The binder covers a surface of its target, a NUDIX hydrolase domain protein from Blumeria, made up of a helix near the C-terminus, the loop that follows it and some neighbouring strands. The structures and the changes in binding described here are all computed, and none has been measured.

The target sequence: MMYRAFSQSLLRPGSRYLQTHITPQRPRAIVSSFICSPPGPNGEIKFAIFKRSQDVLKYRGKWAVCSGSIEPTDETPEAAARREIFEETRLCDSDIQLLLKTAPYNIRDVHLGLEWEIHSFAWRLTKGVKSIILDSEHTEYCFIEPEELRLFDHVPLLDVGMNKIFLDPNFEP

The starting design, a helical minibinder: DLAEFLALLQDVLAALRATSSFSEAQRDVERRVSERPGGEELEELLESARAILQAYTIEELEAMIERARRILRRRAR

Structure prediction before any mutation:
């Protein structure tokens, strides 16, 4: 149990049904990165999705984007996003260009009892298609158009996060 | 499917405009979604509607609806 005072975002109607007498857990702050390939000849936009391994603790074998916890040593959410991209794909800062950062937003996964505070980013590959080198927590990757996401067994609500990026009026790949 | 997502955005925006609290808006959008024909993936649509209601502002909904409409119009040509 956390010793800190209640987070204002965690007091909800009905929390008494969970029998908590206690500070609810704060949402976990994560970064989420949609890495876009250069537009195709017909202007199509594709972004990278990655299959999680069977050995991870959450969402085993499901498809996701580059993501991870913001750590205390990260100077900014953007720095955390760049660190996670490098760790998971080996793409360096010179390989990617920031296109968009959303305001942070929360997503609740009621089946896991978790709430995520998401700092979401879109990136462009700056040197064309490169071979991604996966870490041990991912087994496959591919670049898909947004409408293809429904063909994949993806983490819950990835489509909500995806559309918050790709329908943003400031998104210009 | 973008057309299906657009319909969901429109339901969330309509619920926010028709009500004066988050709990009222949530009940209103859940009613709208539950009244859709075909309902085979109802629980998934309800989860998405709740997430959109929680994650998107009215200004974002308005802008995203317009952009989604433009994309769909372009595809229909």
């Amino acid at each position: 149990m956390m010793y800190r005072a209640f987070s204002q975002s965690l007091l909800r109607p009905g929390s008494r049904y969970l029998q908590t007498h206690i500070t609810p857990q704060r949402p976990r702050a994560i970064v989420s990165s949609f890495i876009c390939s250069p537009p195709g000849p017909n202007g199509e936009i594709k972004f990278a999705i990655f299959k999680r391994s069977q050995d991870v603790l959450k969402y085993r074998g499901k498809w996701a984007v580059c993501s991870g916890s913001i750590e205390p040593t990260d100077e900014t959410p953007e720095a955390a996003a760049r660190r996670e991209i490098f760790e998971e794909t080996r793409l360096c800062d010179s390989d990617i260009q920031l296109l968009l950062k959303t305001a942070p937003y929360n997503i609740r996964d009621v089946h896991l009892g978790l709430e995520w505070e998401i700092h979401s980013f879109a990136w462009r590959l700056t040197k064309g298609v490169k071979s991604i080198i996966l870490d041990s927590e991912h087994t496959e990757y591919c670049f898909i158009e947004p409408e293809e996401l429904r063909l994949f067994d993806h983490v819950p609500l990835l489509d909500v996060g995806m559309n918050k990026i790709f329908l943003d009026p400031n998104f210009e790949p | 499917d973008l057309a299906e997502f657009l319909a969901l955005l429109q339901d969330v925006l309509a619920a926010l405009r028709a009500t004066s609290s988050f709990s009222e808006a949530q009940r209103d959008v859940e009613r709208r979604v539950s009244e859709r024909p075909g309902g085979e993936e109802l629980e998934e649509l309800l989860e998405s509607a709740r997430a959109i209601l929680q994650a998107y502002t009215i200004e974002e909904l308005e802008a995203m609806i317009e952009r989604a409409r433009r994309i769909l119009r372009r595809r229909a040509r």

The binder has 77 residues, so any higher number belongs to the target. Each trial is made on the template, the best design so far.

The first trial is A51V+Q54W, in the binder's third helix. Ala51 lies against Leu157 and Val160 of the target, while Gln54 touches Asn106 and hydrogen bonds to Glu115. The result is predicted to be a much worse binder. The pose shifts, Val51 keeps only Leu157, and Trp54 finds no steady partner. Either crowding at 51 or the lost hydrogen bond could be responsible.

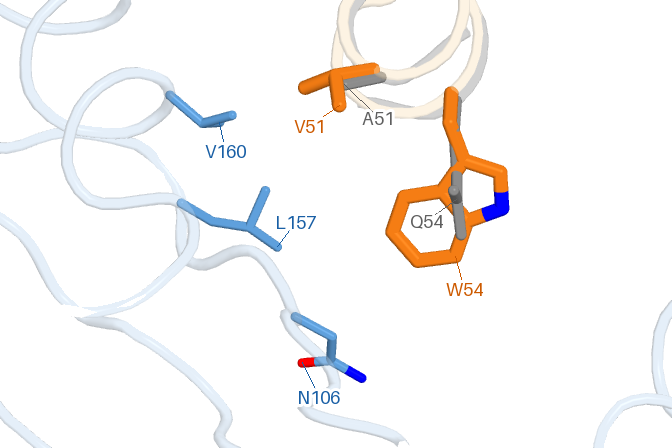
A51V+Q54W near target Asn106, Leu157 and Val160, with the old binder laid onto the new pose, old side chains gray, new ones orange and target residues blue. Throughout, dashed lines are the polar contacts of just the one model drawn; the discussion ignores those that don't recur across predictions.

R75K alters the arginine in the binder's fourth helix that forms a salt bridge with Glu147. Predicted affinity is maintained, and the template stays. Lysine makes the same bridge, so either positive group seems to serve.

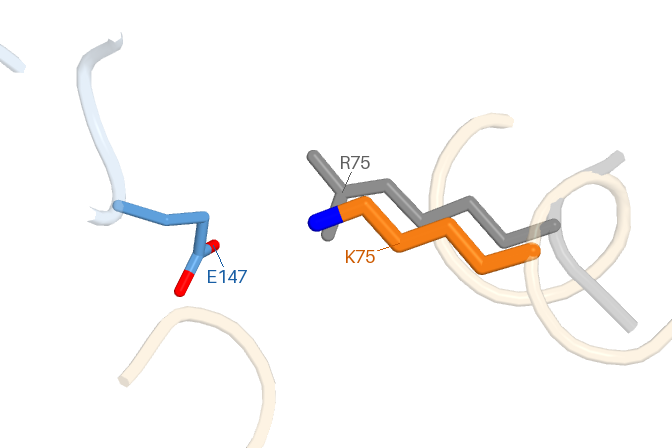
R75K beside target Glu147.

R75W replaces the same salt-bridging arginine with an aromatic residue. In the model this disfavors complex formation. The tryptophan rests against Glu147, but an uncharged ring is presumably a poorer partner for a carboxylate.

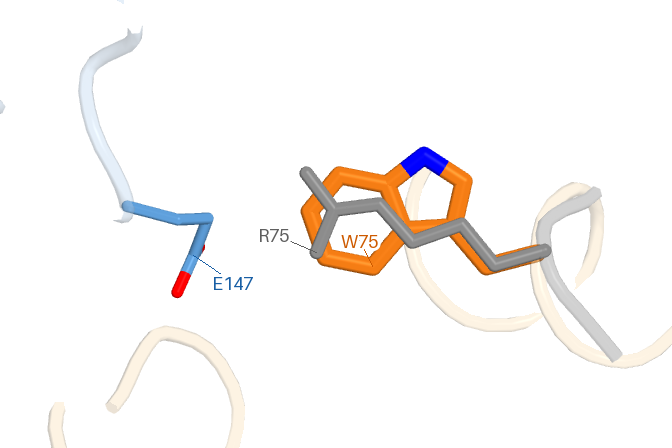
R75W beside target Glu147.

D1G removes the binder's first side chain, which only grazes Arg150. This variant is predicted to be the stronger binder and becomes the template. Glycine is just as marginal a neighbour of Arg150, so the contacts do not explain the gain.

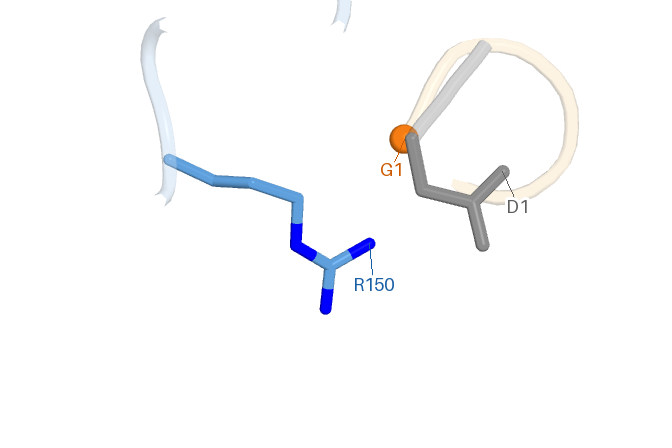
D1G near target Arg150.

E4R+A51Q changes binder Glu4, which has no steady target contact in the first helix, and Ala51, over Leu157 and Val160. The expected effect is to reduce binding. Arg4 also stays free, while Gln51 keeps Val160 and hydrogen bonds to Asp159. The binder shifts and gives up some first-helix packing, as it did with Val51. That hints at limited room at 51, although neither substitution was tried alone.

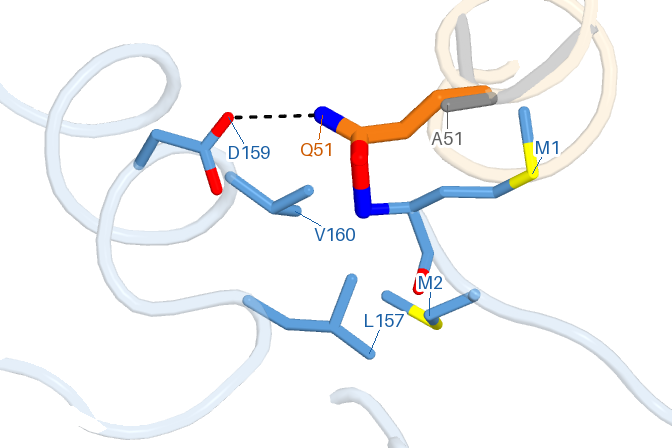
A51Q near target Leu157, Asp159 and Val160, with the old binder laid onto the new pose.

M64H changes a methionine in the binder's fourth helix that lies across Lys164 and Leu167. The prediction is a far worse binder. No reliable pose emerges, plausibly because a rigid, polar ring cannot stand in for a flexible, nonpolar chain.

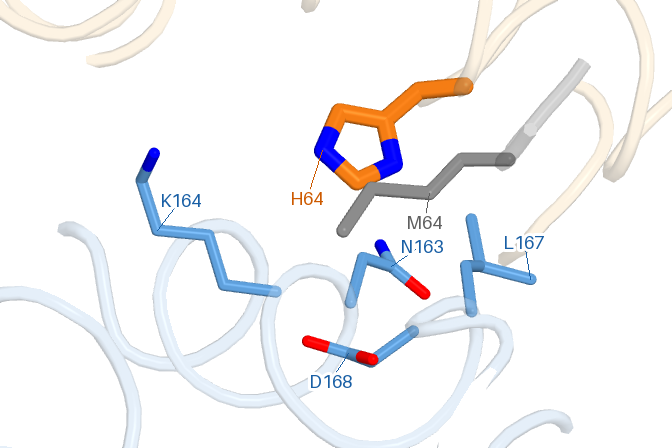
M64H with target Asn163, Lys164, Leu167 and Asp168.

A68V enlarges the binder alanine one turn further on, which also touches Leu167. Computed affinity falls sharply. Valine still reaches Leu167, but binder Phe5 loses Val160 and Met64 loses Lys164, as though the added bulk props the surfaces apart.

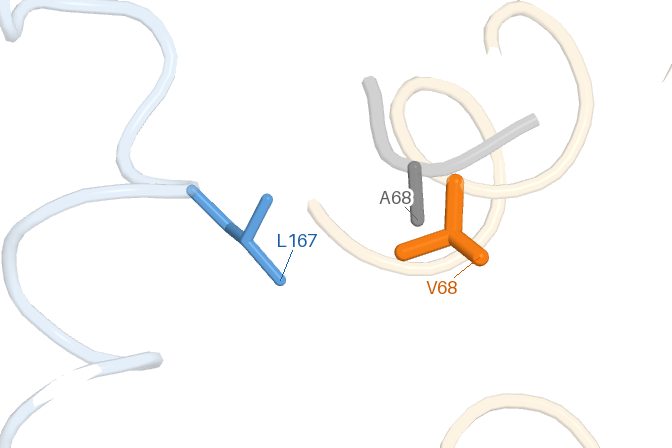
A68V beside target Leu167.

I52L moves the branch point of a side chain in the binder's third helix that sits on Val160. This is predicted to strongly disfavor the complex. Leu52 keeps that contact, but along the same helix Glu47 loses its hydrogen bond to His111, Ala51 leaves Val160 and Gln54 leaves Asn106. Since the volume is unchanged, shape probably governs how the helix seats.

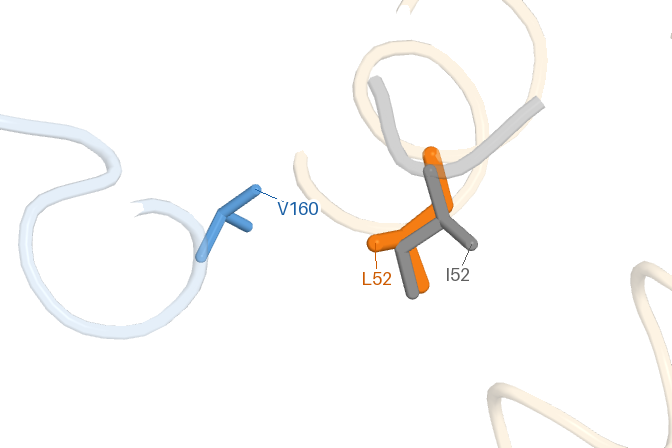
I52L beside target Val160.

I52V+R67K shortens that isoleucine over Val160 and replaces binder Arg67, which reaches from the fourth helix across Leu167 to hydrogen bond with the backbone of Asp168 and Phe171. The variant is modelled as neither stronger nor weaker, and is not carried forward. Val52 still touches Val160, and Lys67 keeps the arginine's contacts while adding a bond to the Phe166 backbone. Both mutations preserve what may matter, beta branching at 52 and a long hydrogen bond donor at 67, though opposing effects could be cancelling.

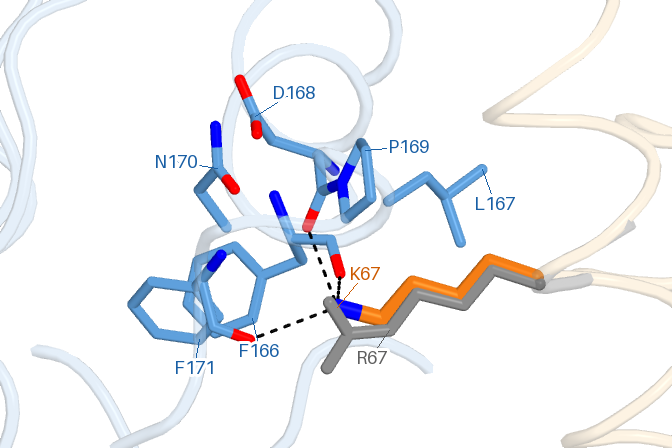
R67K with the target segment from Phe166 to Phe171.

R67I puts a nonpolar side chain in place of that backbone-binding arginine. Its predicted effect on binding is a large reduction. Ile67 meets Leu167 and Pro169 but has no donor for the loop, and binder Glu47 and Gln54 lose their contacts too. Hydrophobic contact alone appears insufficient here.

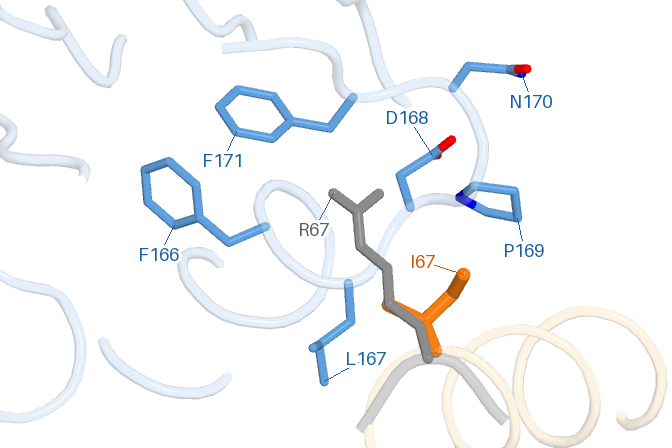
R67I with the target segment from Phe166 to Phe171.

F5N+Y56Q replaces two binder aromatics. Phe5, in the first helix, covers Val160, Asn163 and Leu167. Tyr56, in the loop after the third helix, leans on Val160 and Lys164 and hydrogen bonds to their backbone. This is expected to be a much poorer binder. It cannot be placed with confidence, probably because too much nonpolar surface is gone, though the loss cannot be assigned to either mutation.

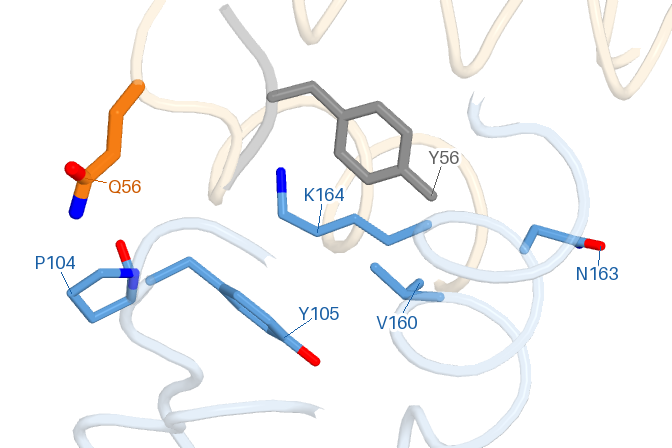
Y56Q near target Tyr105, Val160 and Lys164, with the variant laid onto the earlier design's pose.

M64L exchanges the binder methionine spanning Lys164 and Leu167 for another hydrophobic residue. Modelled affinity worsens. Leucine holds Leu167 but misses Lys164, which suggests that methionine's reach and flexibility count as well as its nonpolar character.

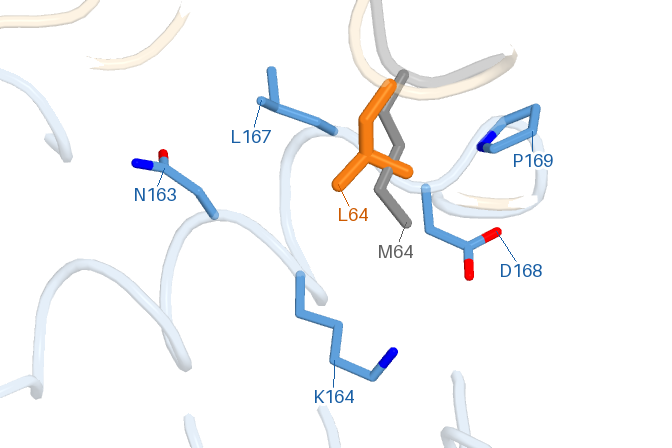
M64L with target Asn163, Lys164, Leu167 and Pro169.

F5Y adds a hydroxyl to the binder ring covering Val160, Asn163 and Leu167. Complex formation is predicted to be essentially unaffected, and the template keeps phenylalanine. Tyr5 retains Asn163 and Leu167 but not Val160, and Met64 slips off Lys164. Keeping the ring may be enough to tolerate these adjustments.

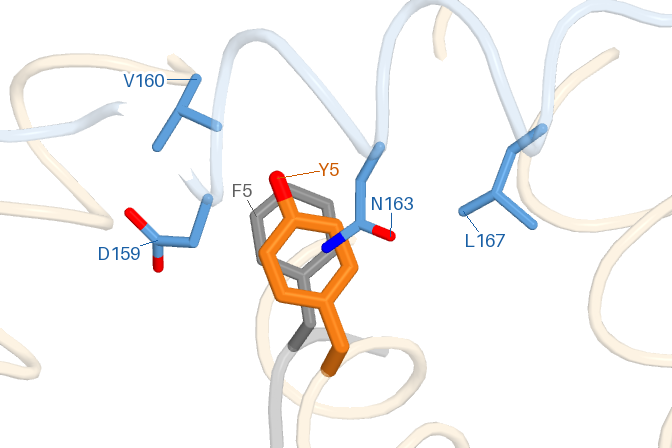
F5Y with target Asp159, Val160, Asn163 and Leu167.

Q54Y+Y56F changes binder Gln54, the partner of Asn106 and Glu115, and removes the hydroxyl from Tyr56, which bonds to the backbone of Val160 and Lys164. The variant is computed to be the stronger binder and becomes the template, with D1G retained. Tyr54 lies across Asn106, Arg108 and Glu115, hydrogen bonding to the latter two. Phe56 gives up the backbone bonds but adds Tyr105 to its packing against Val160 and Lys164. Broader coverage of the strands plausibly outweighs the hydrogen bonds lost here and at binder Glu47 and Ala55, but neither mutation can be credited alone.

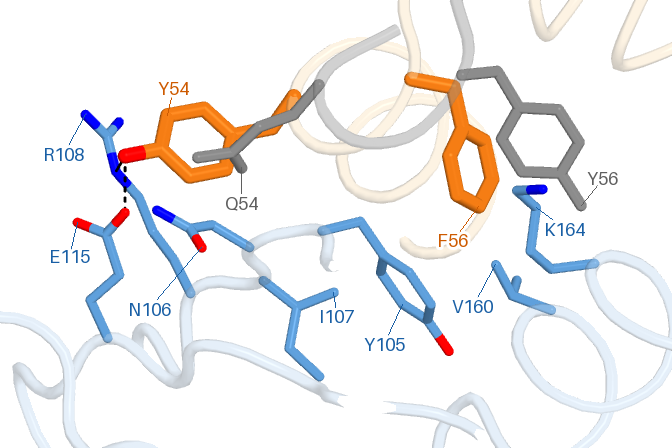
Q54Y+Y56F with target Tyr105, Asn106, Arg108, Glu115, Val160 and Lys164.

Q26E+M64H pairs a change at binder Gln26, a second-helix residue without steady target contact, with one at Met64, over Lys164 and Leu167. The modelled effect is to reduce binding greatly. Neither new residue engages the target consistently, the pose moves, and Tyr54 loses much of its hold on the strands. Histidine is the likely cause, given how it fared alone.

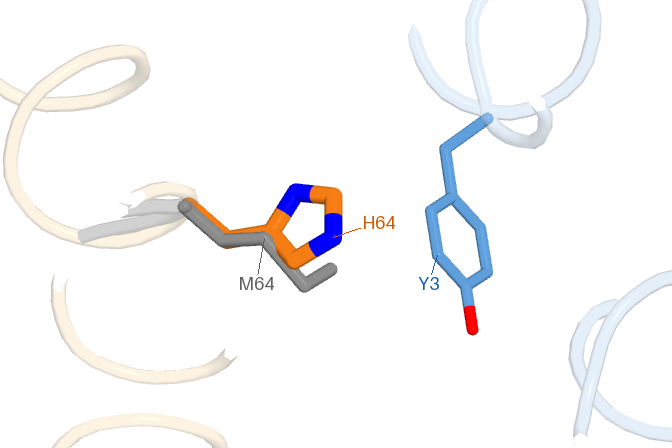
M64H with target Tyr3, the old binder laid onto the new pose.

Q26W+A55Q alters the same free glutamine along with binder Ala55, which sits against Tyr105 at the end of the third helix. The prediction is a far weaker binder. There is no trustworthy pose to inspect, but a lack of room for glutamine at 55 is a reasonable guess. An effect of Trp26 cannot be excluded.

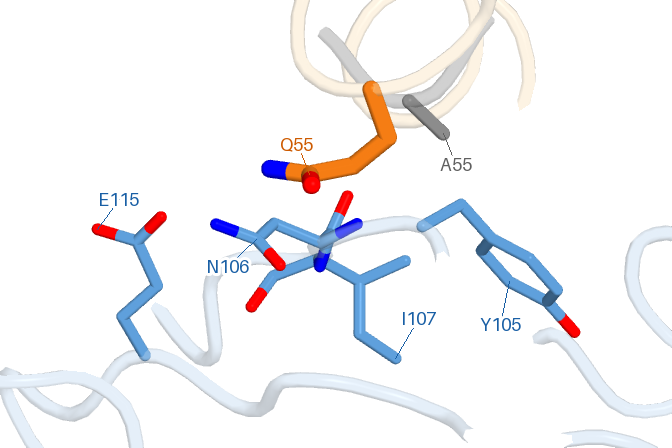
A55Q near target Tyr105, Asn106, Ile107 and Glu115, with the variant laid onto the earlier design's pose.

F56L+M64F changes binder Phe56, among Tyr105, Val160 and Lys164, and Met64, on Lys164 and Leu167. Predicted affinity drops steeply. Again no dependable pose is found. Leucine may underfill one site, or phenylalanine may crowd the other.

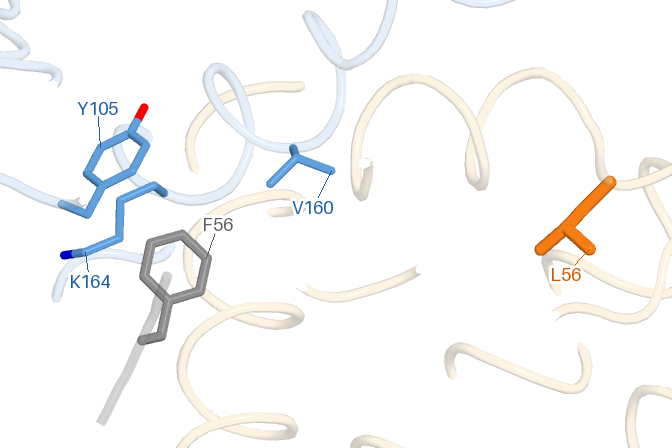
F56L near target Tyr105, Val160 and Lys164, with the variant laid onto the earlier design's pose.

The best design overall carries D1G+Q54Y+Y56F. It has a confidently modelled interface and is predicted to bind far better than the starting design.

Its sequence: GLAEFLALLQDVLAALRATSSFSEAQRDVERRVSERPGGEELEELLESARAILYAFTIEELEAMIERARRILRRRAR

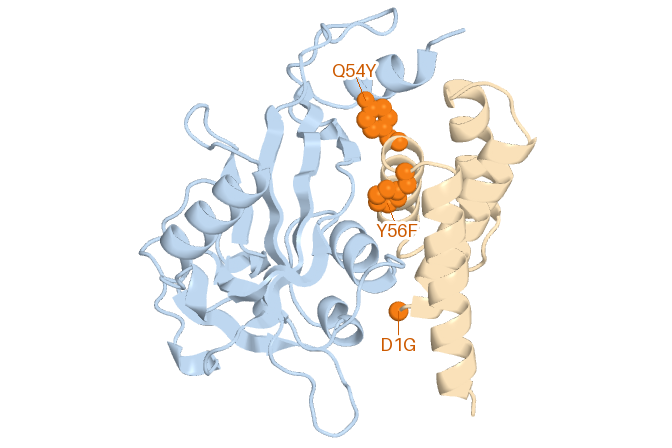
The whole final complex, with the target pale blue, the binder pale orange and side chains that differ from the start as orange spheres.

For this target, the predictions favor a closely fitted nonpolar cover over Val160, Lys164 and Leu167. On the binder, that means an aromatic ring at 5, a beta-branched residue at 52 and methionine at 64. Toward the target's strands, they favor tyrosine at 54 together with phenylalanine at 56. The polar edges are best served by arginine or lysine, at 67 for the loop backbone and at 75 for Glu147, though lysine at 67 was seen only alongside another mutation. Glycine at 1 is preferred to aspartate for no evident structural reason.

The predictions also favor keeping alanine at binder position 68 and, less certainly, at 51 and 55. The things to avoid are extra bulk at those close approaches, leucine at 52, histidine or leucine at 64, polar replacement of both aromatics at 5 and 56, and hydrophobic residues in place of the positive side chains at 67 and 75.